The binder's contact surface on Smc from Pseudovibrio

The target is the chromosome partition protein Smc from Pseudovibrio, possibly a single domain of it. The surface that the binder covers combines the exposed edge of a strand, rich in methionine, with neighbouring helices that offer aromatic, aliphatic and charged side chains, and a loop between them. The binder is a minibinder of 75 residues. Structures and binding effects alike are computed, not measured, and may be mistaken.

Target sequence: MEKKHKLPAKDVTKYGKLMSDKAGIEKTYMALVEGEPKLLKINSDIDKAEKALKTLSKAQNEYIKAHDLVAKISKGMKDLEDGAGGDKKKLWGHEKYQKLRQHLDAAKTSYDAAEKKITQVAALEKQVAQFQEHYQKERDKIAKSYGVTLTTDTKSLVVLMGKTAEMSMVIG

Starting binder sequence: MRYEVTFRLFRRGERYIGLGRVRNLDDPSEGESRLRIEIPAKDVPTAPALFEAIKAVVERNIDRIVDSRYAEFRI

Modelled complex:
Amino acid sequence: MEKKHKLPAKDVTKYGKLMSDKAGIEKTYMALVEGEPKLLKINSDIDKAEKALKTLSKAQNEYIKAHDLVAKISKGMKDLEDGAGGDKKKLWGHEKYQKLRQHLDAAKTSYDAAEKKITQVAALEKQVAQFQEHYQKERDKIAKSYGVTLTTDTKSLVVLMGKTAEMSMVIG
Amino acid sequence: MRYEVTFRLFRRGERYIGLGRVRNLDDPSEGESRLRIEIPAKDVPTAPALFEAIKAVVERNIDRIVDSRYAEFRI
Repeated sequence: MEKKHKLPAKDVTKYGKLMSDKAGIEKTYMALVEGEPKLLKINSDIDKAEKALKTLSKAQNEYIKAHDLVAKISKGMKDLEDGAGGDKKKLWGHEKYQKLRQHLDAAKTSYDAAEKKITQVAALEKQVAQFQEHYQKERDKIAKSYGVTLTTDTKSLVVLMGKTAEMSMVIG
Repeated sequence: MRYEVTFRLFRRGERYIGLGRVRNLDDPSEGESRLRIEIPAKDVPTAPALFEAIKAVVERNIDRIVDSRYAEFRI
């Protein structure tokens, strides 16, 4: 900040140069901090985890689709069972019902695969968050050794939108 | 009858999507039921609020969910 009213013009210019030189020195120190081999390694681990997470980014859509398919087939079978008064033996020769039974088995297999994939996505999200936290701690530690005061970084490293969560309850 | 209800929850834009499965703990031979719940995120700003909103829908509708094997709820 320029010191007004008590400084000649040359002193105002000298103060501005000192502030510019200070900012340049700080950038140099931060470049050294971020170039530390430990931070480069953690950043590489983050990049690997984020790349793996993007490869699994479709897992949520696949899970929703697989869940809905099992649900639709199960409901279609239930509707036919209700139409037969609940007597599944009356549906033994029913072509549509028997096709739904076959499709249900395939849909359940696809659901199990999608469930496994969505579990992997949740694990990767947690791993990325842990690596990001580790990076910040090490960056702050290294920067402190250079005497650099860090401003808060809002760096949200990429986080999967629509985070996956589980809950369960017992009714009754 | 005791039912175990398990959800996976996703945020899609301004709404949460909950995909649930229902199992009868007292009669394992009963087929599994499923449900879908959509809730505006603005109405459930915290995880406890989201849980209670889902629980309320399930408790109110559990017989219908099981009887139909699948139900959808848009709040």

In the starting model, the binder's first strand runs along the target's strand, with backbone hydrogen bonds from Tyr3, Val5, Phe7 and Leu9 to the target's Ile171, Met169, Met167 and Ala165. The binder's first helix covers the same methionines with Phe51, Ile54, Lys55 and Val58. On the other side, Phe10, Leu19 and Arg34 lie against the target's helices. This starting binder is the first template, and each design is compared with the template of its moment.

The first design places isoleucine in place of Leu19 and phenylalanine in place of Ile62. Leu19, on the second strand, packs against the target's Tyr63, Ile64 and His67; Ile62, on the first helix, packs against the target's Ile171. Following these edits, predicted binding to the target is reduced, and the template stays. The model gives no reliable placement for the new side chains, so the contacts cannot explain the result or divide the blame.

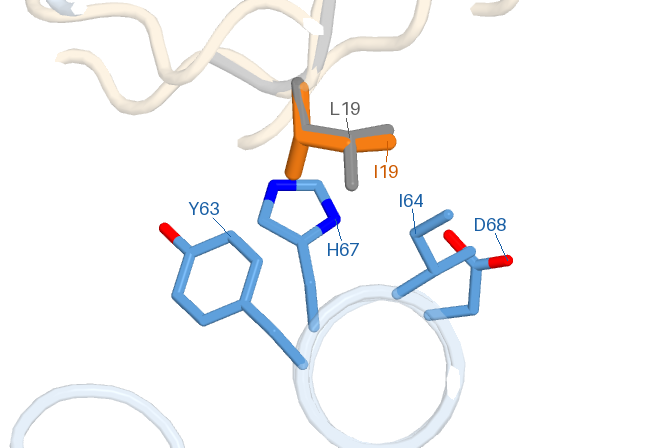
Close-up of isoleucine (orange) in place of the binder's Leu19 (gray), laid onto the earlier design's pose, with the target's Tyr63, Ile64, His67 and Asp68 in blue. Only one of the repeated predictions is pictured each time, with dashes for its possible hydrogen bonds; the discussion ignores those that don't recur across predictions.

The second design puts histidine in place of Leu19 and proline in place of Val58, a helix residue that rests on the target's Met169 and Ile171. Seemingly, this variant's predicted affinity for the target, compared with that of the template, is lower, and the template stays. Again no dependable pose emerges. Proline commonly disrupts helices, and histidine is more polar than leucine; either may contribute.

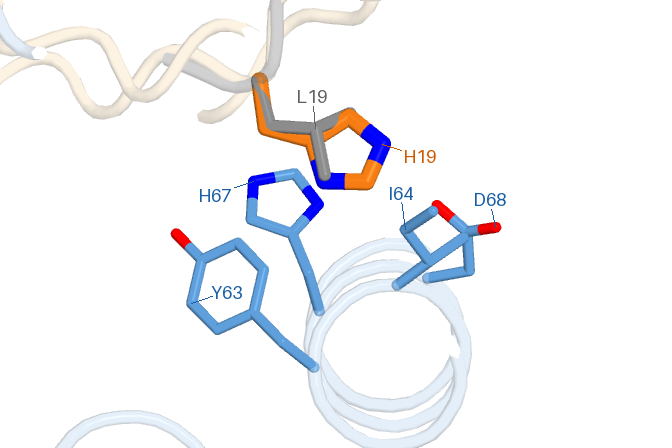
Close-up of histidine in place of the binder's Leu19, with the target's Tyr63, Ile64, His67 and Asp68.

The third design has a single edit, glutamate in place of Arg21. This second-strand arginine hydrogen-bonds to the target's Tyr111 and packs against its ring. The binder is changed by a reversal of charge, and what follows for binding is a predicted impairment; the template stays. The new contacts cannot be read with confidence, but the target's Glu115 lies in the same region, so a second negative charge is plausibly unwelcome.

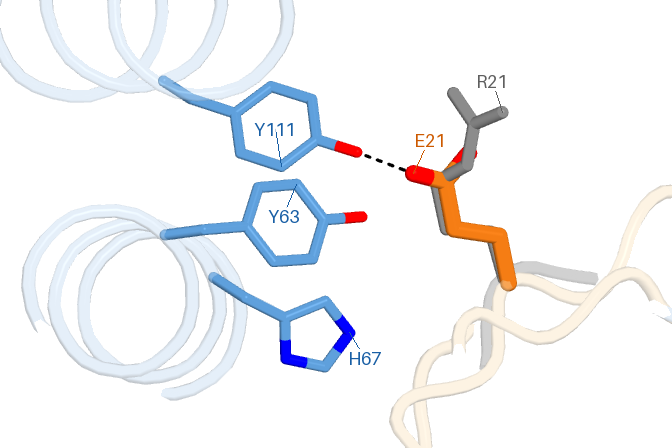
Close-up of glutamate in place of the binder's Arg21, with the target's Tyr63, His67 and Tyr111.

The fourth design carries histidine in place of Arg12 and tyrosine in place of Ser68. Arg12, on the first strand, hydrogen-bonds to the target's Asn61; Ser68, at the end of the first helix, only grazes the target's Lys75 and Lys78. Annotation for the binder: the two edits together are predicted to make it bind the target worse, and the template stays. No trustworthy pose shows which edit matters, though the loss of arginine's long, polar reach to Asn61 may play a part.

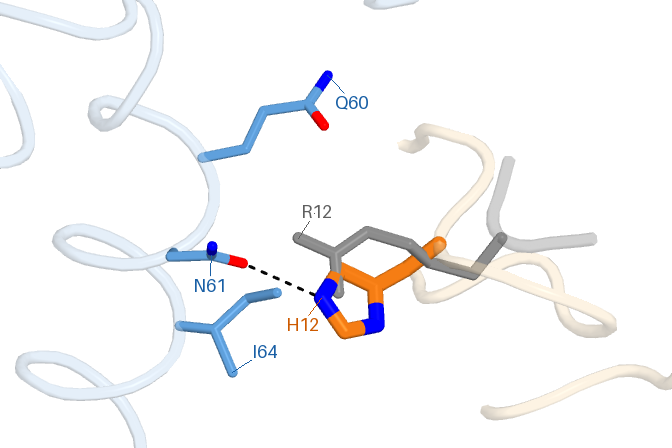
Close-up of histidine in place of the binder's Arg12, with the target's Gln60, Asn61 and Ile64.

The fifth design brings histidine in place of Arg8 and proline in place of Arg11. Arg8 packs against the target's Tyr63, Ile118 and Glu166, forms salt bridges with Glu115 and Glu166, and hydrogen-bonds to Thr119. Arg11 makes only slight contact with the target's Gly162 and Lys163. Following these edits, predicted binding to the target is enhanced, and the design becomes the template. His8 keeps the packing and hydrogen-bonds to Tyr63, Thr119 and Glu166, while Pro11 packs against Gly162. Elsewhere, the side chain of Tyr16 hydrogen-bonds to the backbone of Gly162, and Arg21 gains a salt bridge with Glu115. Removing a positive charge near Lys163 may help, but the edits are not separated.

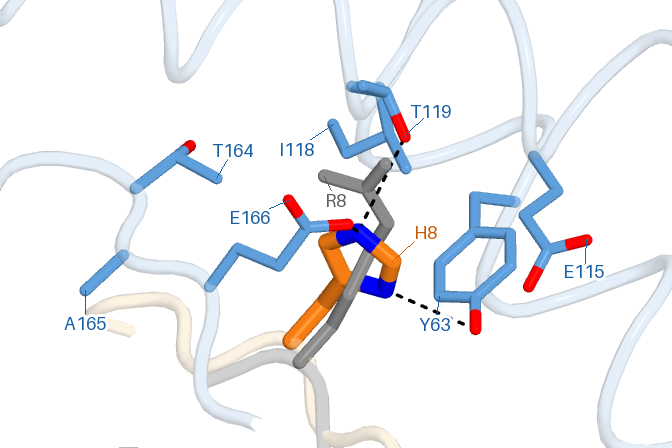
Close-up of histidine in place of the binder's Arg8, with the target's Tyr63, Glu115, Ile118, Thr119, Thr164, Ala165 and Glu166.

The sixth design has leucine in place of Phe7, a first-strand residue that packs against the target's Met167 and Met169 and pairs with Met167 through its backbone. Seemingly, the leucine variant's predicted affinity for the target, compared with that of the template, is higher, and it becomes the template. Leu7 keeps the backbone pairing and the packing on Met167 but gives up Met169. The direct contacts therefore shrink and do not explain the gain; perhaps the smaller side chain simply fits with less crowding.

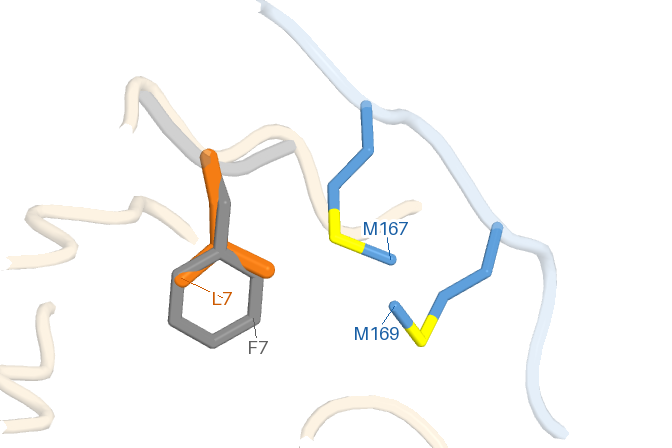
Close-up of leucine in place of the binder's Phe7, with the target's Met167 and Met169.

The seventh design has glutamine in place of Arg69, a loop residue that now packs against the target's Lys78 and forms a salt bridge with Glu81, although Lys88 brings a like charge close. The binder is changed by the loss of this positive charge, and what follows for binding is a predicted impairment; the template stays. Gln69 makes no steady contact with the target. Loss of the attraction to Glu81 is the likely reason, and it seems to outweigh relief from the lysines.

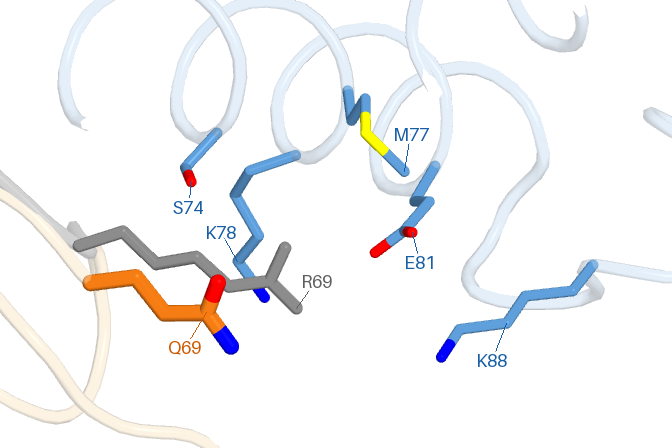
Close-up of glutamine in place of the binder's Arg69, with the target's Ser74, Met77, Lys78, Glu81 and Lys88.

The eighth design places leucine in place of Val58, which packs against the target's Met169 and Ile171. Annotation for the binder: this edit is predicted to make it bind the target no differently, and the template stays. Leu58 packs against the same two residues, as expected of one aliphatic side chain replacing another, while small gains and losses elsewhere appear to balance.

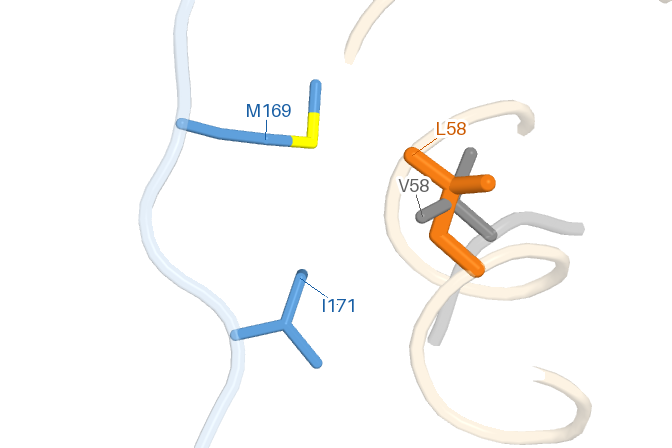
Close-up of leucine in place of the binder's Val58, with the target's Met169 and Ile171.

The ninth design combines valine in place of Thr6, glutamine in place of Arg12 and glycine in place of Arg69. Thr6 packs against the target's Glu166, Arg12 hydrogen-bonds to Asn61, and Arg69 holds its salt bridge with Glu81. Following these edits, predicted binding to the target is reduced, and the template stays. Val6 still packs against Glu166, but Gln12 merely brushes Ile64 and Gly69 has no steady contact. The loss of two arginine interactions is a reasonable suspect, though the edits are not told apart.

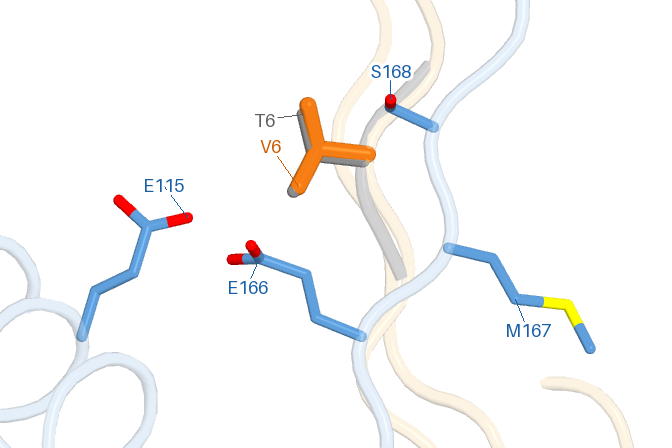
Close-up of valine in place of the binder's Thr6, with the target's Glu115, Glu166, Met167 and Ser168.

The tenth design has valine in place of Leu7, which packs against the target's Met167, and again glycine in place of Arg69, with its salt bridge to Glu81. Seemingly, this variant's predicted affinity for the target, compared with that of the template, is the same, and the template stays. Val7 keeps the backbone pairing with Met167 but not the packing, and Gly69 scarcely meets Lys78. The contacts lost would suggest a weaker design, so they do not account for the result.

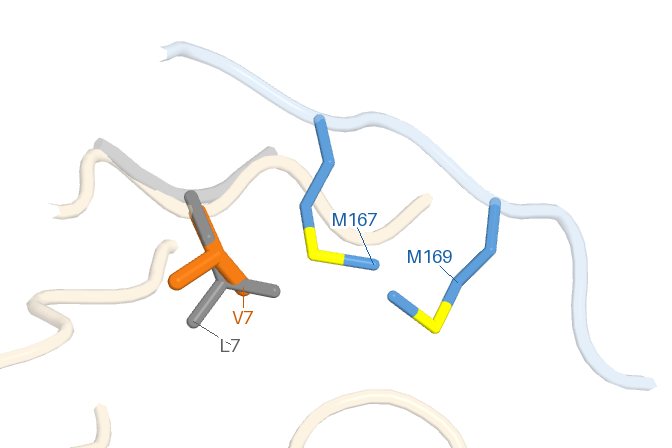
Close-up of valine in place of the binder's Leu7, with the target's Met167 and Met169.

The eleventh design carries asparagine in place of Phe10 and threonine in place of Gly20. Phe10, on the first strand, packs against the target's Gln60, Tyr63, Ile64 and Thr164; the backbone of Gly20 hydrogen-bonds to His67. The binder is changed by both edits, and what follows for binding is a severe predicted impairment; the template stays. No reliable pose is available, but a small polar side chain is a poor substitute for a large aromatic one beside Tyr63 and Ile64.

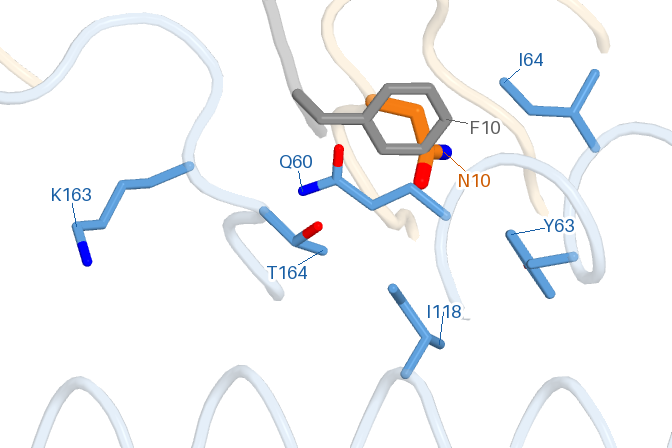
Close-up of asparagine in place of the binder's Phe10, with the target's Gln60, Tyr63, Ile64, Ile118, Lys163 and Thr164.

The twelfth design has glycine in place of Phe10 and lysine in place of Arg34, a third-strand residue that packs against the target's His67, Val70 and Tyr111. Annotation for the binder: these edits are predicted to make it bind the target far worse, and the template stays. The pose is again uncertain. Glycine removes the aromatic side chain altogether, which probably costs much, but the share due to lysine is unknown.

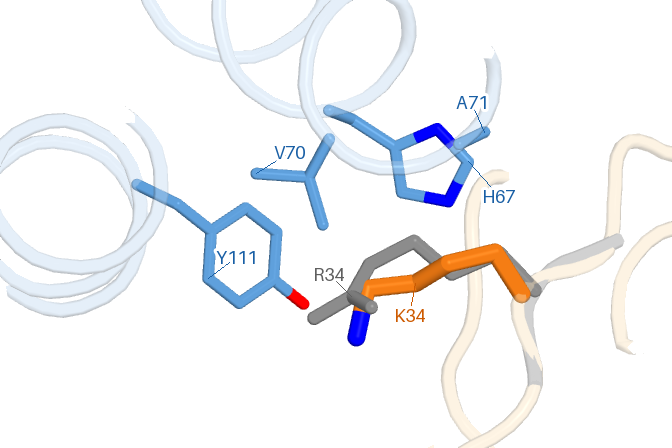
Close-up of lysine in place of the binder's Arg34, with the target's His67, Val70, Ala71 and Tyr111.

The thirteenth design puts valine in place of Leu7, isoleucine in place of Leu9 and alanine in place of Leu35. Leu7 and Leu9 both pack against the target's Met167 and pair with the target's strand; Leu35, on the third strand, hydrogen-bonds to His67 through its backbone. Following these edits, predicted binding to the target is enhanced, and the design becomes the template. Val7 and Ile9 keep their packing and pairing, whereas Ala35 barely meets His67. Valine and isoleucine are branched near the backbone and generally favour strands, which may help, although no single edit can be credited.

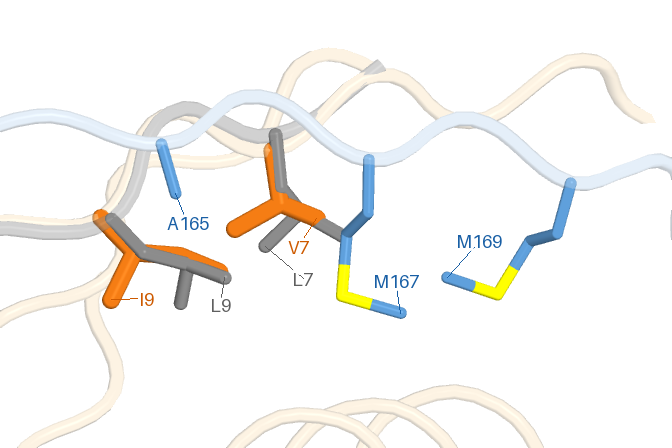
Close-up of valine in place of the binder's Leu7 and isoleucine in place of its Leu9, with the target's Ala165, Met167 and Met169.

The fourteenth design has aspartate in place of Glu4, a first-strand residue that just reaches the target's Met169. Seemingly, the aspartate variant's predicted affinity for the target, compared with that of the template, is the same, and the template stays. Asp4 keeps the same slight contact and the same charge, so little changes at the interface.

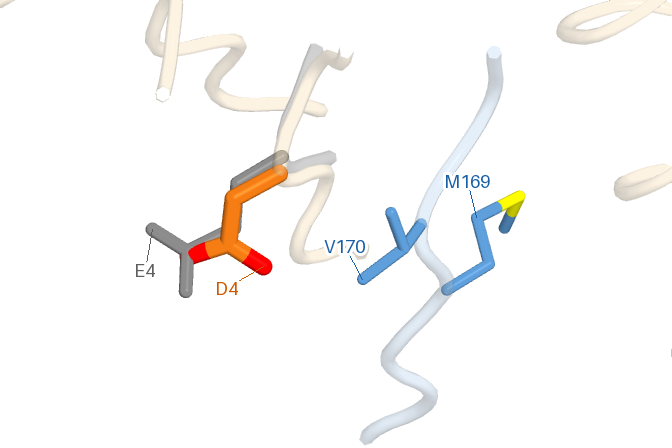
Close-up of aspartate in place of the binder's Glu4, with the target's Met169 and Val170.

The fifteenth design brings aspartate in place of Glu32 and leucine in place of Ala47; neither old residue, one in a loop and one on the first helix, steadily touches the target. The binder is changed by both edits, and what follows for binding is a predicted enhancement; the design becomes the template. Asp32 still makes no steady contact, while Leu47 lightly touches the target's Leu160, against which Pro11 now also packs. The added nonpolar surface near Leu160 may contribute, but the edits are not separated, and His8 loses its hydrogen bond to Tyr63.

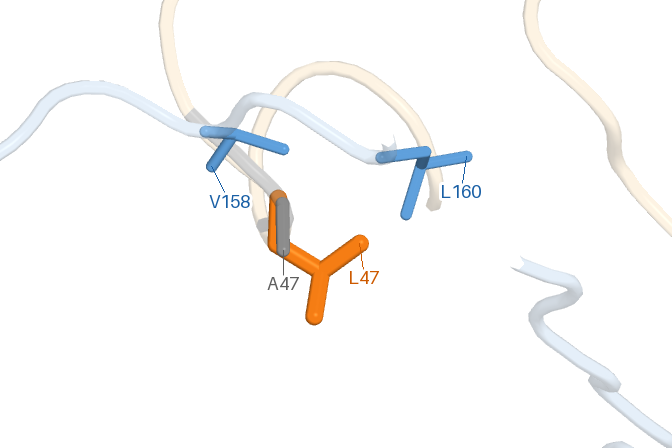
Close-up of leucine in place of the binder's Ala47, with the target's Val158 and Leu160.

This last template is the best design overall, and its predicted binding is far better than that of the starting binder.

Final binder sequence: MRYEVTVHIFPRGERYIGLGRVRNLDDPSEGDSRARIEIPAKDVPTLPALFEAIKAVVERNIDRIVDSRYAEFRI

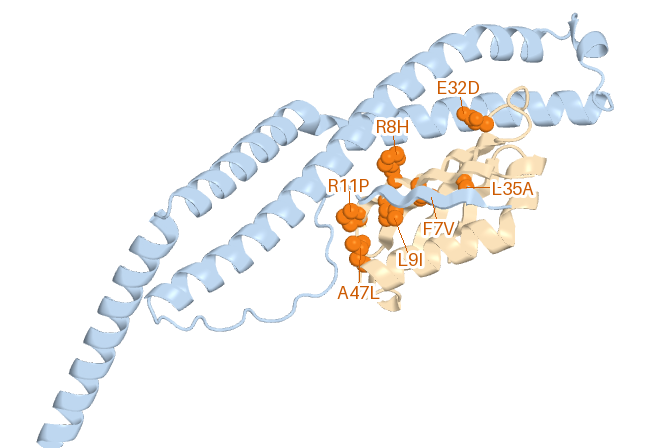
The whole final complex, with the target in pale blue, the binder in pale orange, and the side chains that differ from the start as orange spheres.

What this target wants, as far as the predictions favor anything, is first a binder strand paired with its residues 165 to 171. At binder positions 7 and 9, aliphatic side chains suit Met167: leucine alone improves on phenylalanine at position 7, and valine there, with isoleucine at position 9, belongs to a later improvement. Position 58 accepts valine or leucine equally, while proline there appears only in a weakened pair. Position 10 seems to need a large aromatic side chain against Tyr63 and Ile64, since both designs without it fall far behind, though each carries a second edit. Leucine is the safest choice at position 19, with the same reservation. Positive charge is favored at position 21, near Tyr111 and Glu115, where glutamate alone is harmful. Arginine is also favored at position 69, where glutamine alone weakens binding, although glycine is tolerated in one combination. Arginine at position 12 remains preferable on less certain evidence, because its replacements always come with other edits. Near the loop at Gly162 and Leu160, histidine at position 8, proline at position 11 and leucine at position 47 accompany gains, but their separate worth is unresolved. The main things to avoid are losing the aromatic group at position 10, placing negative charge at position 21 and giving up the arginines that reach the target's polar and acidic residues.